Q: What chemical problem does this site pose?

A: On this cell-cycle regulation hit-like protein from Candidatus Kinetoplastibacterium, lysines and acids lie among a few hydrophobic residues, so an antibody Fv must accommodate both charges while covering the nonpolar patches. Every structure here, and every gain, loss or neutral effect, is computed rather than measured.

Q: The target is MNDDCIFCKIIKKDLPAKIVFEDKEFIVFCDKNPIAKLHLLLVTRTHIESLQNISNNDSEWLGRMISIIPKLAIDNGCKDGFRIVSNAGINSGQEVPHLHFHILGGRDLHRKML

The starting Fv, our first reference, is VH: QVQLQQSGPGLVKPSGTLSLTCAVSGASISRKGGWSWVRQSPGRGLEWIGGIFFKGITAYSPSLKSRVTMSVDQPKNQFSLHLTSVTAADTAVYYCARLRIDESYWGQGTLVTVSS VL: DIQLTQSPSSLSVSVGDRVTITCRASQAIGINLAWYQQKPGKAPKLLLYAADELQSGVPSRFSGSGSGTDFTLTISSLQPEDFATYYCQHANEGFFFGGGTKVEIK

Computed backbone of the complex, before any changes:
Amino acid sequence: MNDDCIFCKIIKKDLPAKIVFEDKEFIVFCDKNPIAKLHLLLVTRTHIESLQNISNNDSEWLGRMISIIPKLAIDNGCKDGFRIVSNAGINSGQEVPHLHFHILGGRDLHRKML
Amino acid sequence: QVQLQQSGPGLVKPSGTLSLTCAVSGASISRKGGWSWVRQSPGRGLEWIGGIFFKGITAYSPSLKSRVTMSVDQPKNQFSLHLTSVTAADTAVYYCARLRIDESYWGQGTLVTVSS
Amino acid sequence: DIQLTQSPSSLSVSVGDRVTITCRASQAIGINLAWYQQKPGKAPKLLLYAADELQSGVPSRFSGSGSGTDFTLTISSLQPEDFATYYCQHANEGFFFGGGTKVEIK
Repeated sequence: MNDDCIFCKIIKKDLPAKIVFEDKEFIVFCDKNPIAKLHLLLVTRTHIESLQNISNNDSEWLGRMISIIPKLAIDNGCKDGFRIVSNAGINSGQEVPHLHFHILGGRDLHRKML
Repeated sequence: QVQLQQSGPGLVKPSGTLSLTCAVSGASISRKGGWSWVRQSPGRGLEWIGGIFFKGITAYSPSLKSRVTMSVDQPKNQFSLHLTSVTAADTAVYYCARLRIDESYWGQGTLVTVSS
Repeated sequence: DIQLTQSPSSLSVSVGDRVTITCRASQAIGINLAWYQQKPGKAPKLLLYAADELQSGVPSRFSGSGSGTDFTLTISSLQPEDFATYYCQHANEGFFFGGGTKVEIK
């Protein structure tokens, strides 16, 4: 845990969030400033700064992380498509240095990559 | 250690305002989150009333939010509960608490009776 | 709103008994479930969090299990100091408690 991290504060319940899913490894909550009809943040419970900090030794839990996304999207009304984004490091525009995936969906989701 | 000490009147008239204060030692309210009020009565058990979270974000129980406000006195490191338009149904033991995923600290409890 | 329903509301048991208390959530809450113990005249005390994580200083005879909607608190061999009321609690935009289970010594 990192006491200065906003996502660690949400995990500890020092900040409120609308939690959609959680298990021993991951927590999923709504983004407070959504950019699409569905905008979830899939976050590691352990404080890991970004995908820059991942190695081959992490493949099993990374597989589990990615594997929960389709069900989350479908259960939240996005069976016809969704977008996954992870910003890694300052040049990507990562604002919270805690590994997370944005899960974006809905008919108002813009169709261009960026 | 975090310690919470409650104060405030134990008797409130119907239609009045219930007001309680919680003095905190061992942590800064404004630098930490998870500061709550919880009440307990025989008919409803433990009931979370609301809380003050990191950066002063407040959240209130949906059933009470129209009558509840909470505030922080930063110089005194205290946080307070105000519940308006009280009735006999608001008679309960009131606790202030710090609630987190993996720890809880509680005040001593204050019985507040709503009676004419 | 997510409701927590505890059962039983009370039970009478003897020292040494295995005690099982259940908590059911009206919607799936993952592992977002804590258990509290409260003795008469005292504030609640956190026992377990994240469904099965034992709080520091809590005896190992206490254990939790479950995920999703169905959760269980178990006391493997009841001790005299375990006479209390037990509450489950979830935290999602606040902290919300079940109705409680009173454990009385027979």

How are residues named?

A: Numbering is sequential along each chain. Binder residues carry VH or VL; the others are the target's.

Q: The first step makes VL D52E, A91D and N92M. What do the original residues touch?

A: VL D52 forms a salt bridge with K24, VL A91 contacts K13, and VL N92 hydrogen-bonds to the I19 backbone. The step is predicted to be severely damaging. No reliable complex emerges, leaving the cause open.

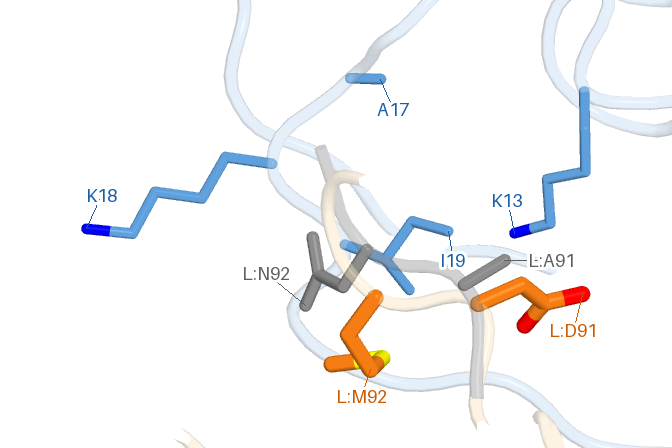
VL N92M and A91D near K13, A17, K18 and I19, with old side chains gray, new ones orange and target residues blue. Throughout, dashed lines are the polar contacts of just the one model drawn; only those that persist from model to model count as bonds in the text.

Q: What about VH F54H, R100F and D102G?

A: VH F54 lies against I6, K9 and L15, with a backbone bond to D14; VH R100 pairs with D14, and VH D102 with K12. Replacing them is predicted to be highly damaging. The binding mode becomes uncertain, perhaps because two salt bridges go at once.

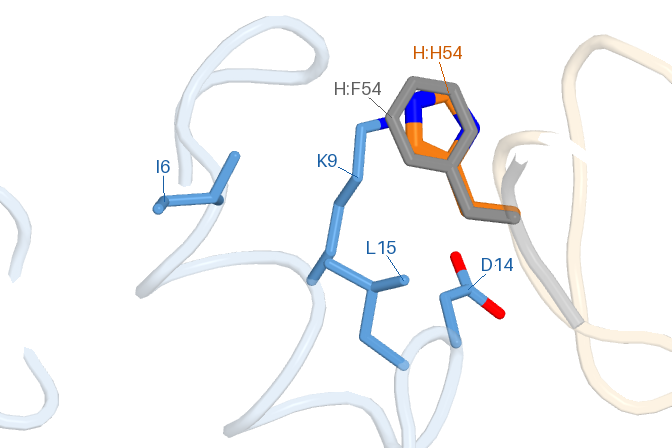
VH F54H beside I6, K9, D14 and L15.

Q: And VH F54V with VL I31T and E53D?

A: Besides the ring, this alters VL I31, which rests on E22, D23 and K24, and VL E53, another partner of K24. The prediction is severely damaging, without a dependable placement. Smaller side chains may fall short of their partners.

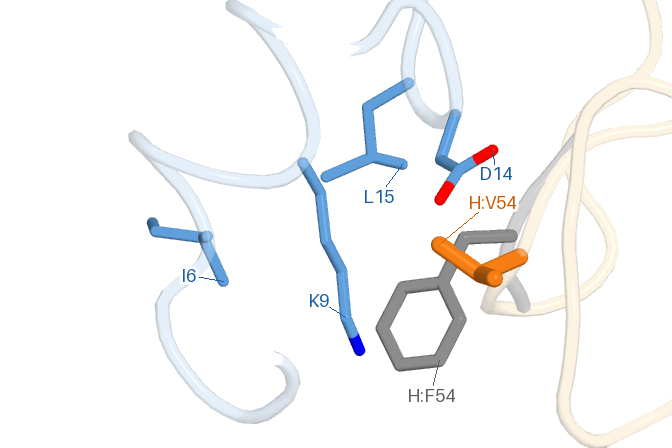
VH F54V with I6, K9, D14 and L15.

Q: Next come VH I101V, VL I31T and VL F95L.

A: VH I101 meets K12 through backbone and side chain, VL I31 covers E22 through K24, and VL F95 leans on K13. These trims are predicted to be very damaging. No convincing complex forms; reduced nonpolar cover is one possible reason.

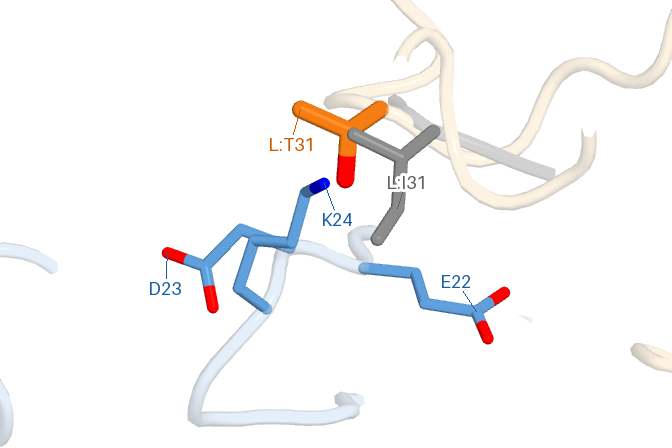
VL I31T near E22, D23 and K24.

Q: How do VH F54E, VH L99Q and VL I31Q fare?

A: VH F54 and VL I31 cover their two patches, while VH L99 grazes K13. Making all three polar is predicted to be severely damaging, and leaves no trustworthy contacts to interpret.

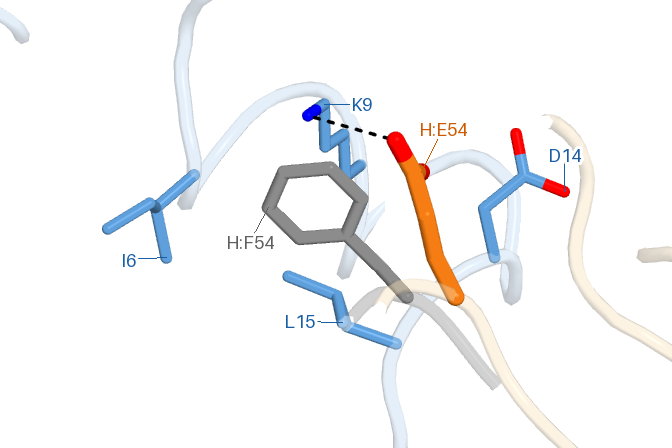
VH F54E beside I6, K9, D14 and L15.

Q: What of VH G33K, VH F54R and VL N32D?

A: VH G33 skims D14, VH F54 covers the L15 patch, and VL N32 touches E22. A strongly damaging effect is predicted. VL D32 pairs with K13, though near the like-charged E22. VH R54 loses L15 and the D14 backbone bond, and VH D102 loses its salt bridge, which together may outweigh that gain.

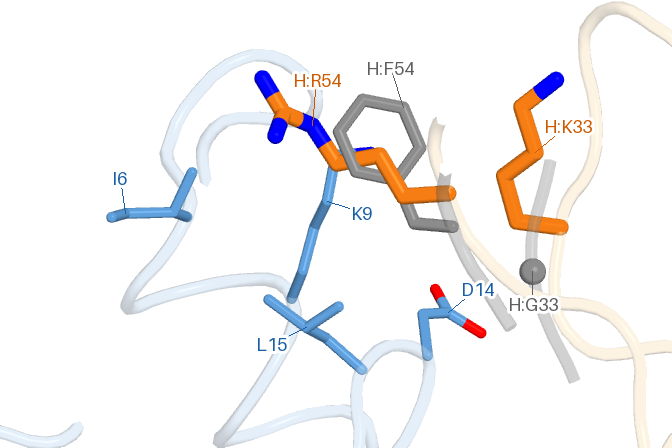
VH F54R and G33K with I6, K9, D14 and L15.

Q: And VH F53W, VH F54M and VL E93A?

A: The adjacent phenylalanines span I6, K9 and D14 through P16; VL E93 contacts A17 and K18. This step is predicted to be highly damaging, with no credible arrangement. The patch may be sensitive to shape as well as hydrophobicity.

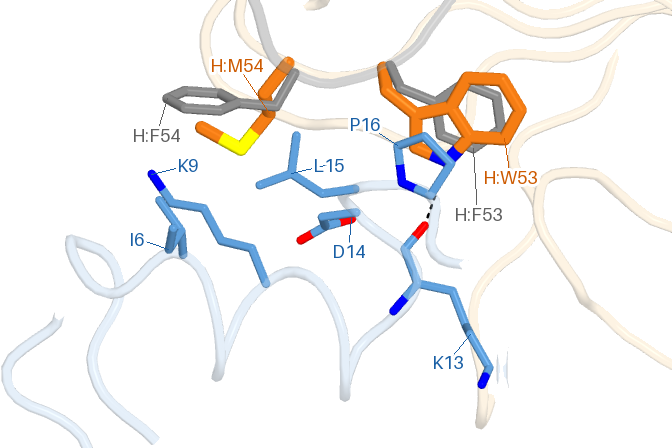
VH F53W and F54M near I6, K9 and K13 through P16.

Q: What happens with VH K32S, VH I101G and VL N32D?

A: VH K32 has no lasting contact, VH I101 holds K12, and VL N32 touches E22. The combination is predicted to be advantageous and becomes the reference. VH G101 keeps the backbone bond, while VL D32 bridges to K13. That pair plausibly helps, although it also appeared in a damaging step.

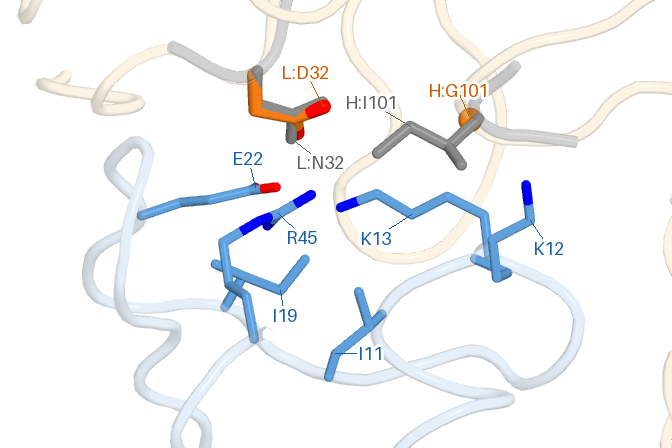
VH I101G and VL N32D amid K12, K13, I19 and E22.

Q: From there, VH S32K, VH G101L and VL G30Y?

A: VH S32 has no steady partner, VH G101 offers K12 only backbone, and VL G30 brushes E22. Predicted to be advantageous, all three changes carry forward. VH L101 lies along K12 and K13; VL Y30 covers V20, F21 and E22 and bonds to the V20 backbone. Added packing probably outweighs a lost backbone bond between VL I31 and E22.

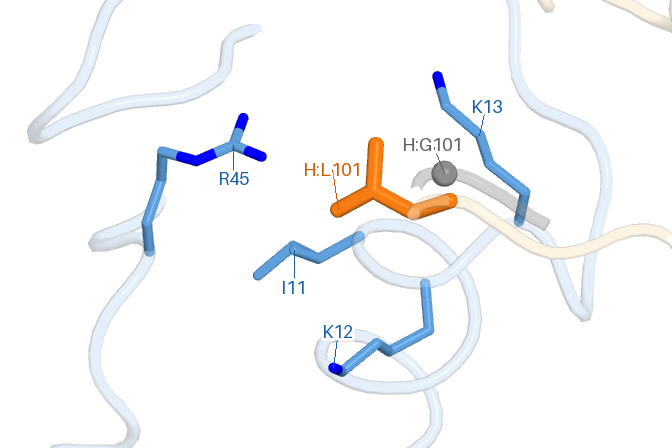
VH G101L near I11, K12, K13 and R45.

Q: What about VH R98M, R100K and D102W?

A: Both arginines pair with D14, and VH D102 with K12. The step is predicted to be severely damaging. VH M98 disengages, VH K100 retains D14 but approaches the positive K12, and VH W102 touches M1 and K12 without offering a countercharge. Poorer charge matching is a likely cause.

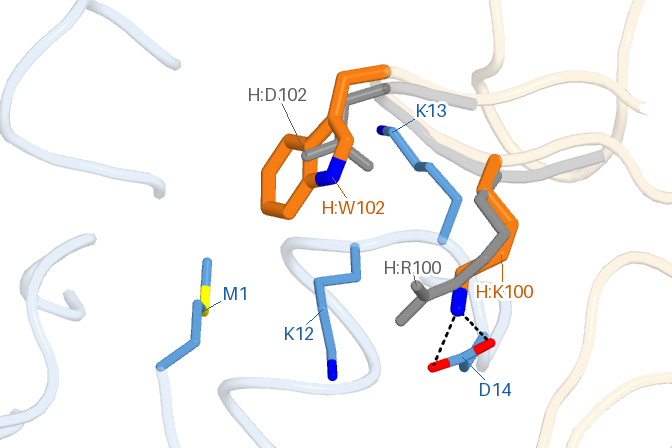
VH R100K and D102W with M1, K12, K13 and D14.

Q: And VH F54N with VL A50K and D52S?

A: VH F54 rests on K9 and L15, the VL A50 backbone bonds to K24, and VL D52 pairs with that lysine. These changes are predicted to be damaging. VH N54 preserves the contacts and hydrogen-bonds to K9, so the cost may lie elsewhere: VL K50 nears the positive R45, and VL S52 replaces a salt bridge with a hydrogen bond.

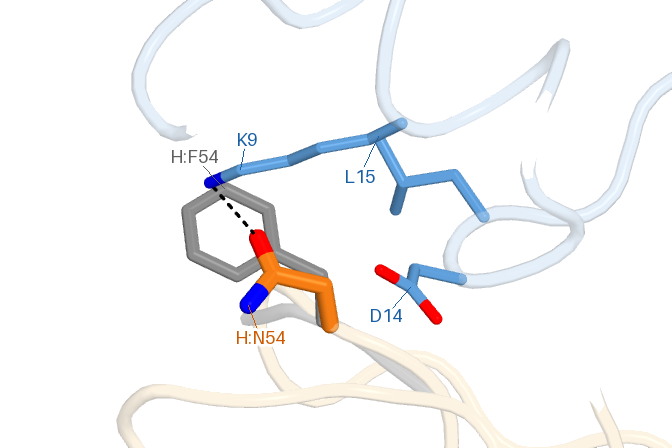
VH F54N beside K9, D14 and L15.

Q: Next are VH G33K, L101M and D102N.

A: VH G33 skims D14, VH L101 covers K12 and K13, and VH D102 pairs with K12. The predicted effect is strongly damaging. VH K33 gains nothing, VH M101 loses K13, and VH N102 only hydrogen-bonds to K12. VH R98 also releases D14, so weakened charge pairing may contribute.

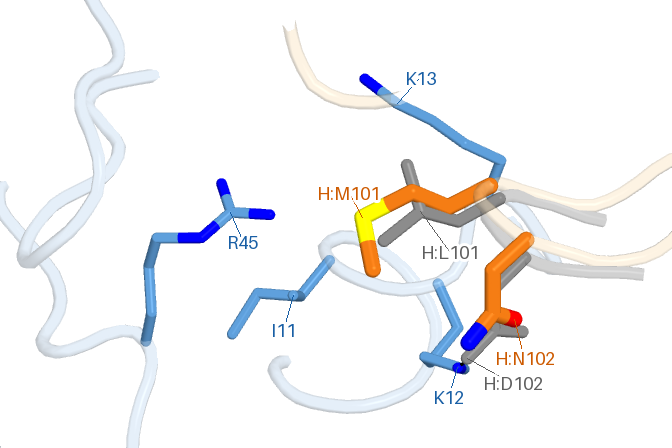
VH L101M and D102N near I11, K12, K13 and R45.

Q: How about VH G33H, VH A59F and VL Y30W?

A: VH G33 scarcely reaches D14, VH A59 has no stable contact, and VL Y30 covers V20 through E22. The trio is predicted to be advantageous, giving a new reference. VH H33 hydrogen-bonds to D14, VH F59 settles on P16, and VL W30 keeps the tyrosine's contacts. The additions may compensate for VH R98 losing its salt bridge.

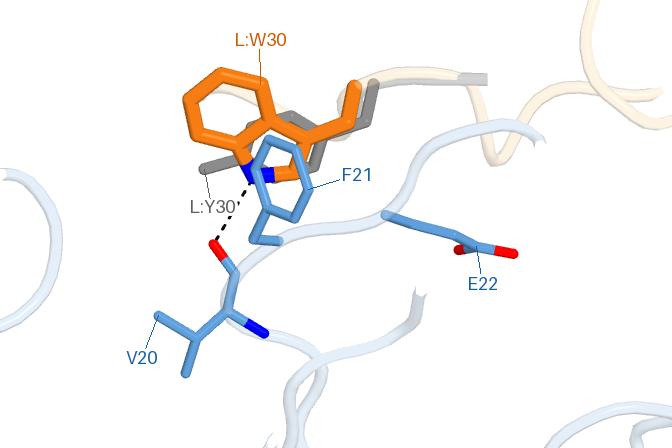
VL Y30W against V20, F21 and E22.

Q: And VH R100I, VH E103S and VL W30Y?

A: VH R100 pairs with D14, VH E103 lacks a steady partner, and VL W30 covers the V20 strand. This is predicted to be damaging. VL Y30 makes the same contacts, but VH I100 merely touches D14 and VH H33 lets go. Fewer polar bonds to D14 may matter, even with the VH R98 bridge restored.

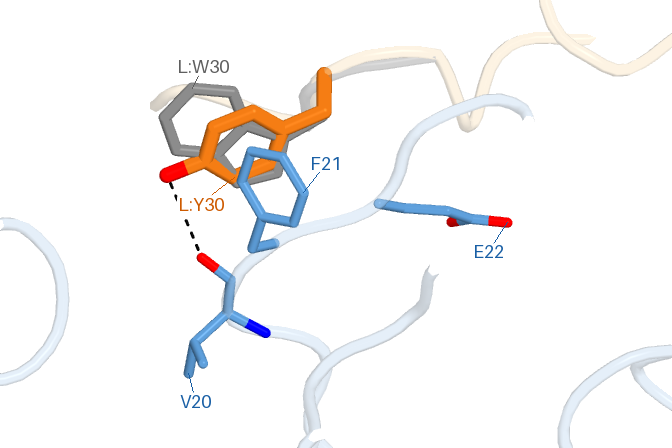
VL W30Y against V20, F21 and E22.

Q: What of VH G34F, VH R100N and VL A50E?

A: VH G34 grazes D14, VH R100 pairs with it, and VL A50 brushes K24. The step is predicted to be tolerated, roughly neutral, and the reference stands. VH F34 covers D14 and P16, VH N100 hydrogen-bonds to D14, and VL E50 bridges to R45 while nearing E22. VH H33 loses D14, so gains and losses may cancel.

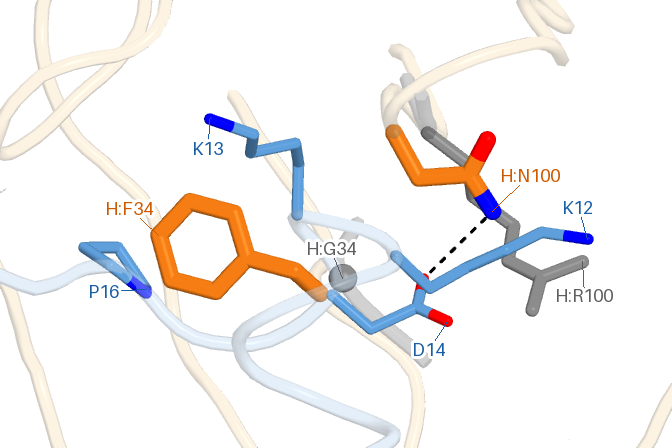
VH R100N and G34F with K12, K13, D14 and P16.

Q: Which design is best overall?

A: The one carrying VH G33H, A59F and I101L with VL G30W and N32D, predicted to be far better than the start: VH: QVQLQQSGPGLVKPSGTLSLTCAVSGASISRKHGWSWVRQSPGRGLEWIGGIFFKGITFYSPSLKSRVTMSVDQPKNQFSLHLTSVTAADTAVYYCARLRLDESYWGQGTLVTVSS VL: DIQLTQSPSSLSVSVGDRVTITCRASQAIWIDLAWYQQKPGKAPKLLLYAADELQSGVPSRFSGSGSGTDFTLTISSLQPEDFATYYCQHANEGFFFGGGTKVEIK

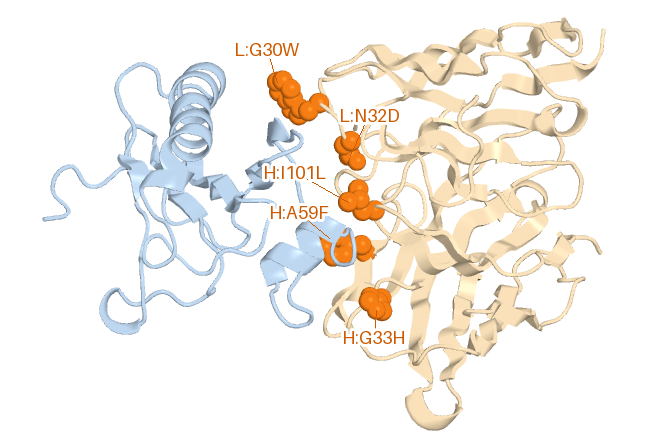
The final complex, with the target pale blue, the binder pale orange and side chains differing from the start as orange spheres.

Q: What does this target want from a binder?

A: The predictions favor acids facing its lysines: VH D102 at K12, VL D32 at K13, and VL D52 and E53 at K24. They favor hydrogen-bond donors around D14, such as VH H33 and R100, though asparagine at VH 100 is tolerated in one combination. Aromatics suit VH 53, 54 and 59 over L15 and P16, and VL 30 over the V20 strand, with VH L101 and VL I31 and F95 covering lysine stems.

They disfavor combinations that neutralize VH D102, replace VH F54 or VL I31, or put lysine at VH 33 or near R45. Since every step changes three residues, each individual preference remains an inference.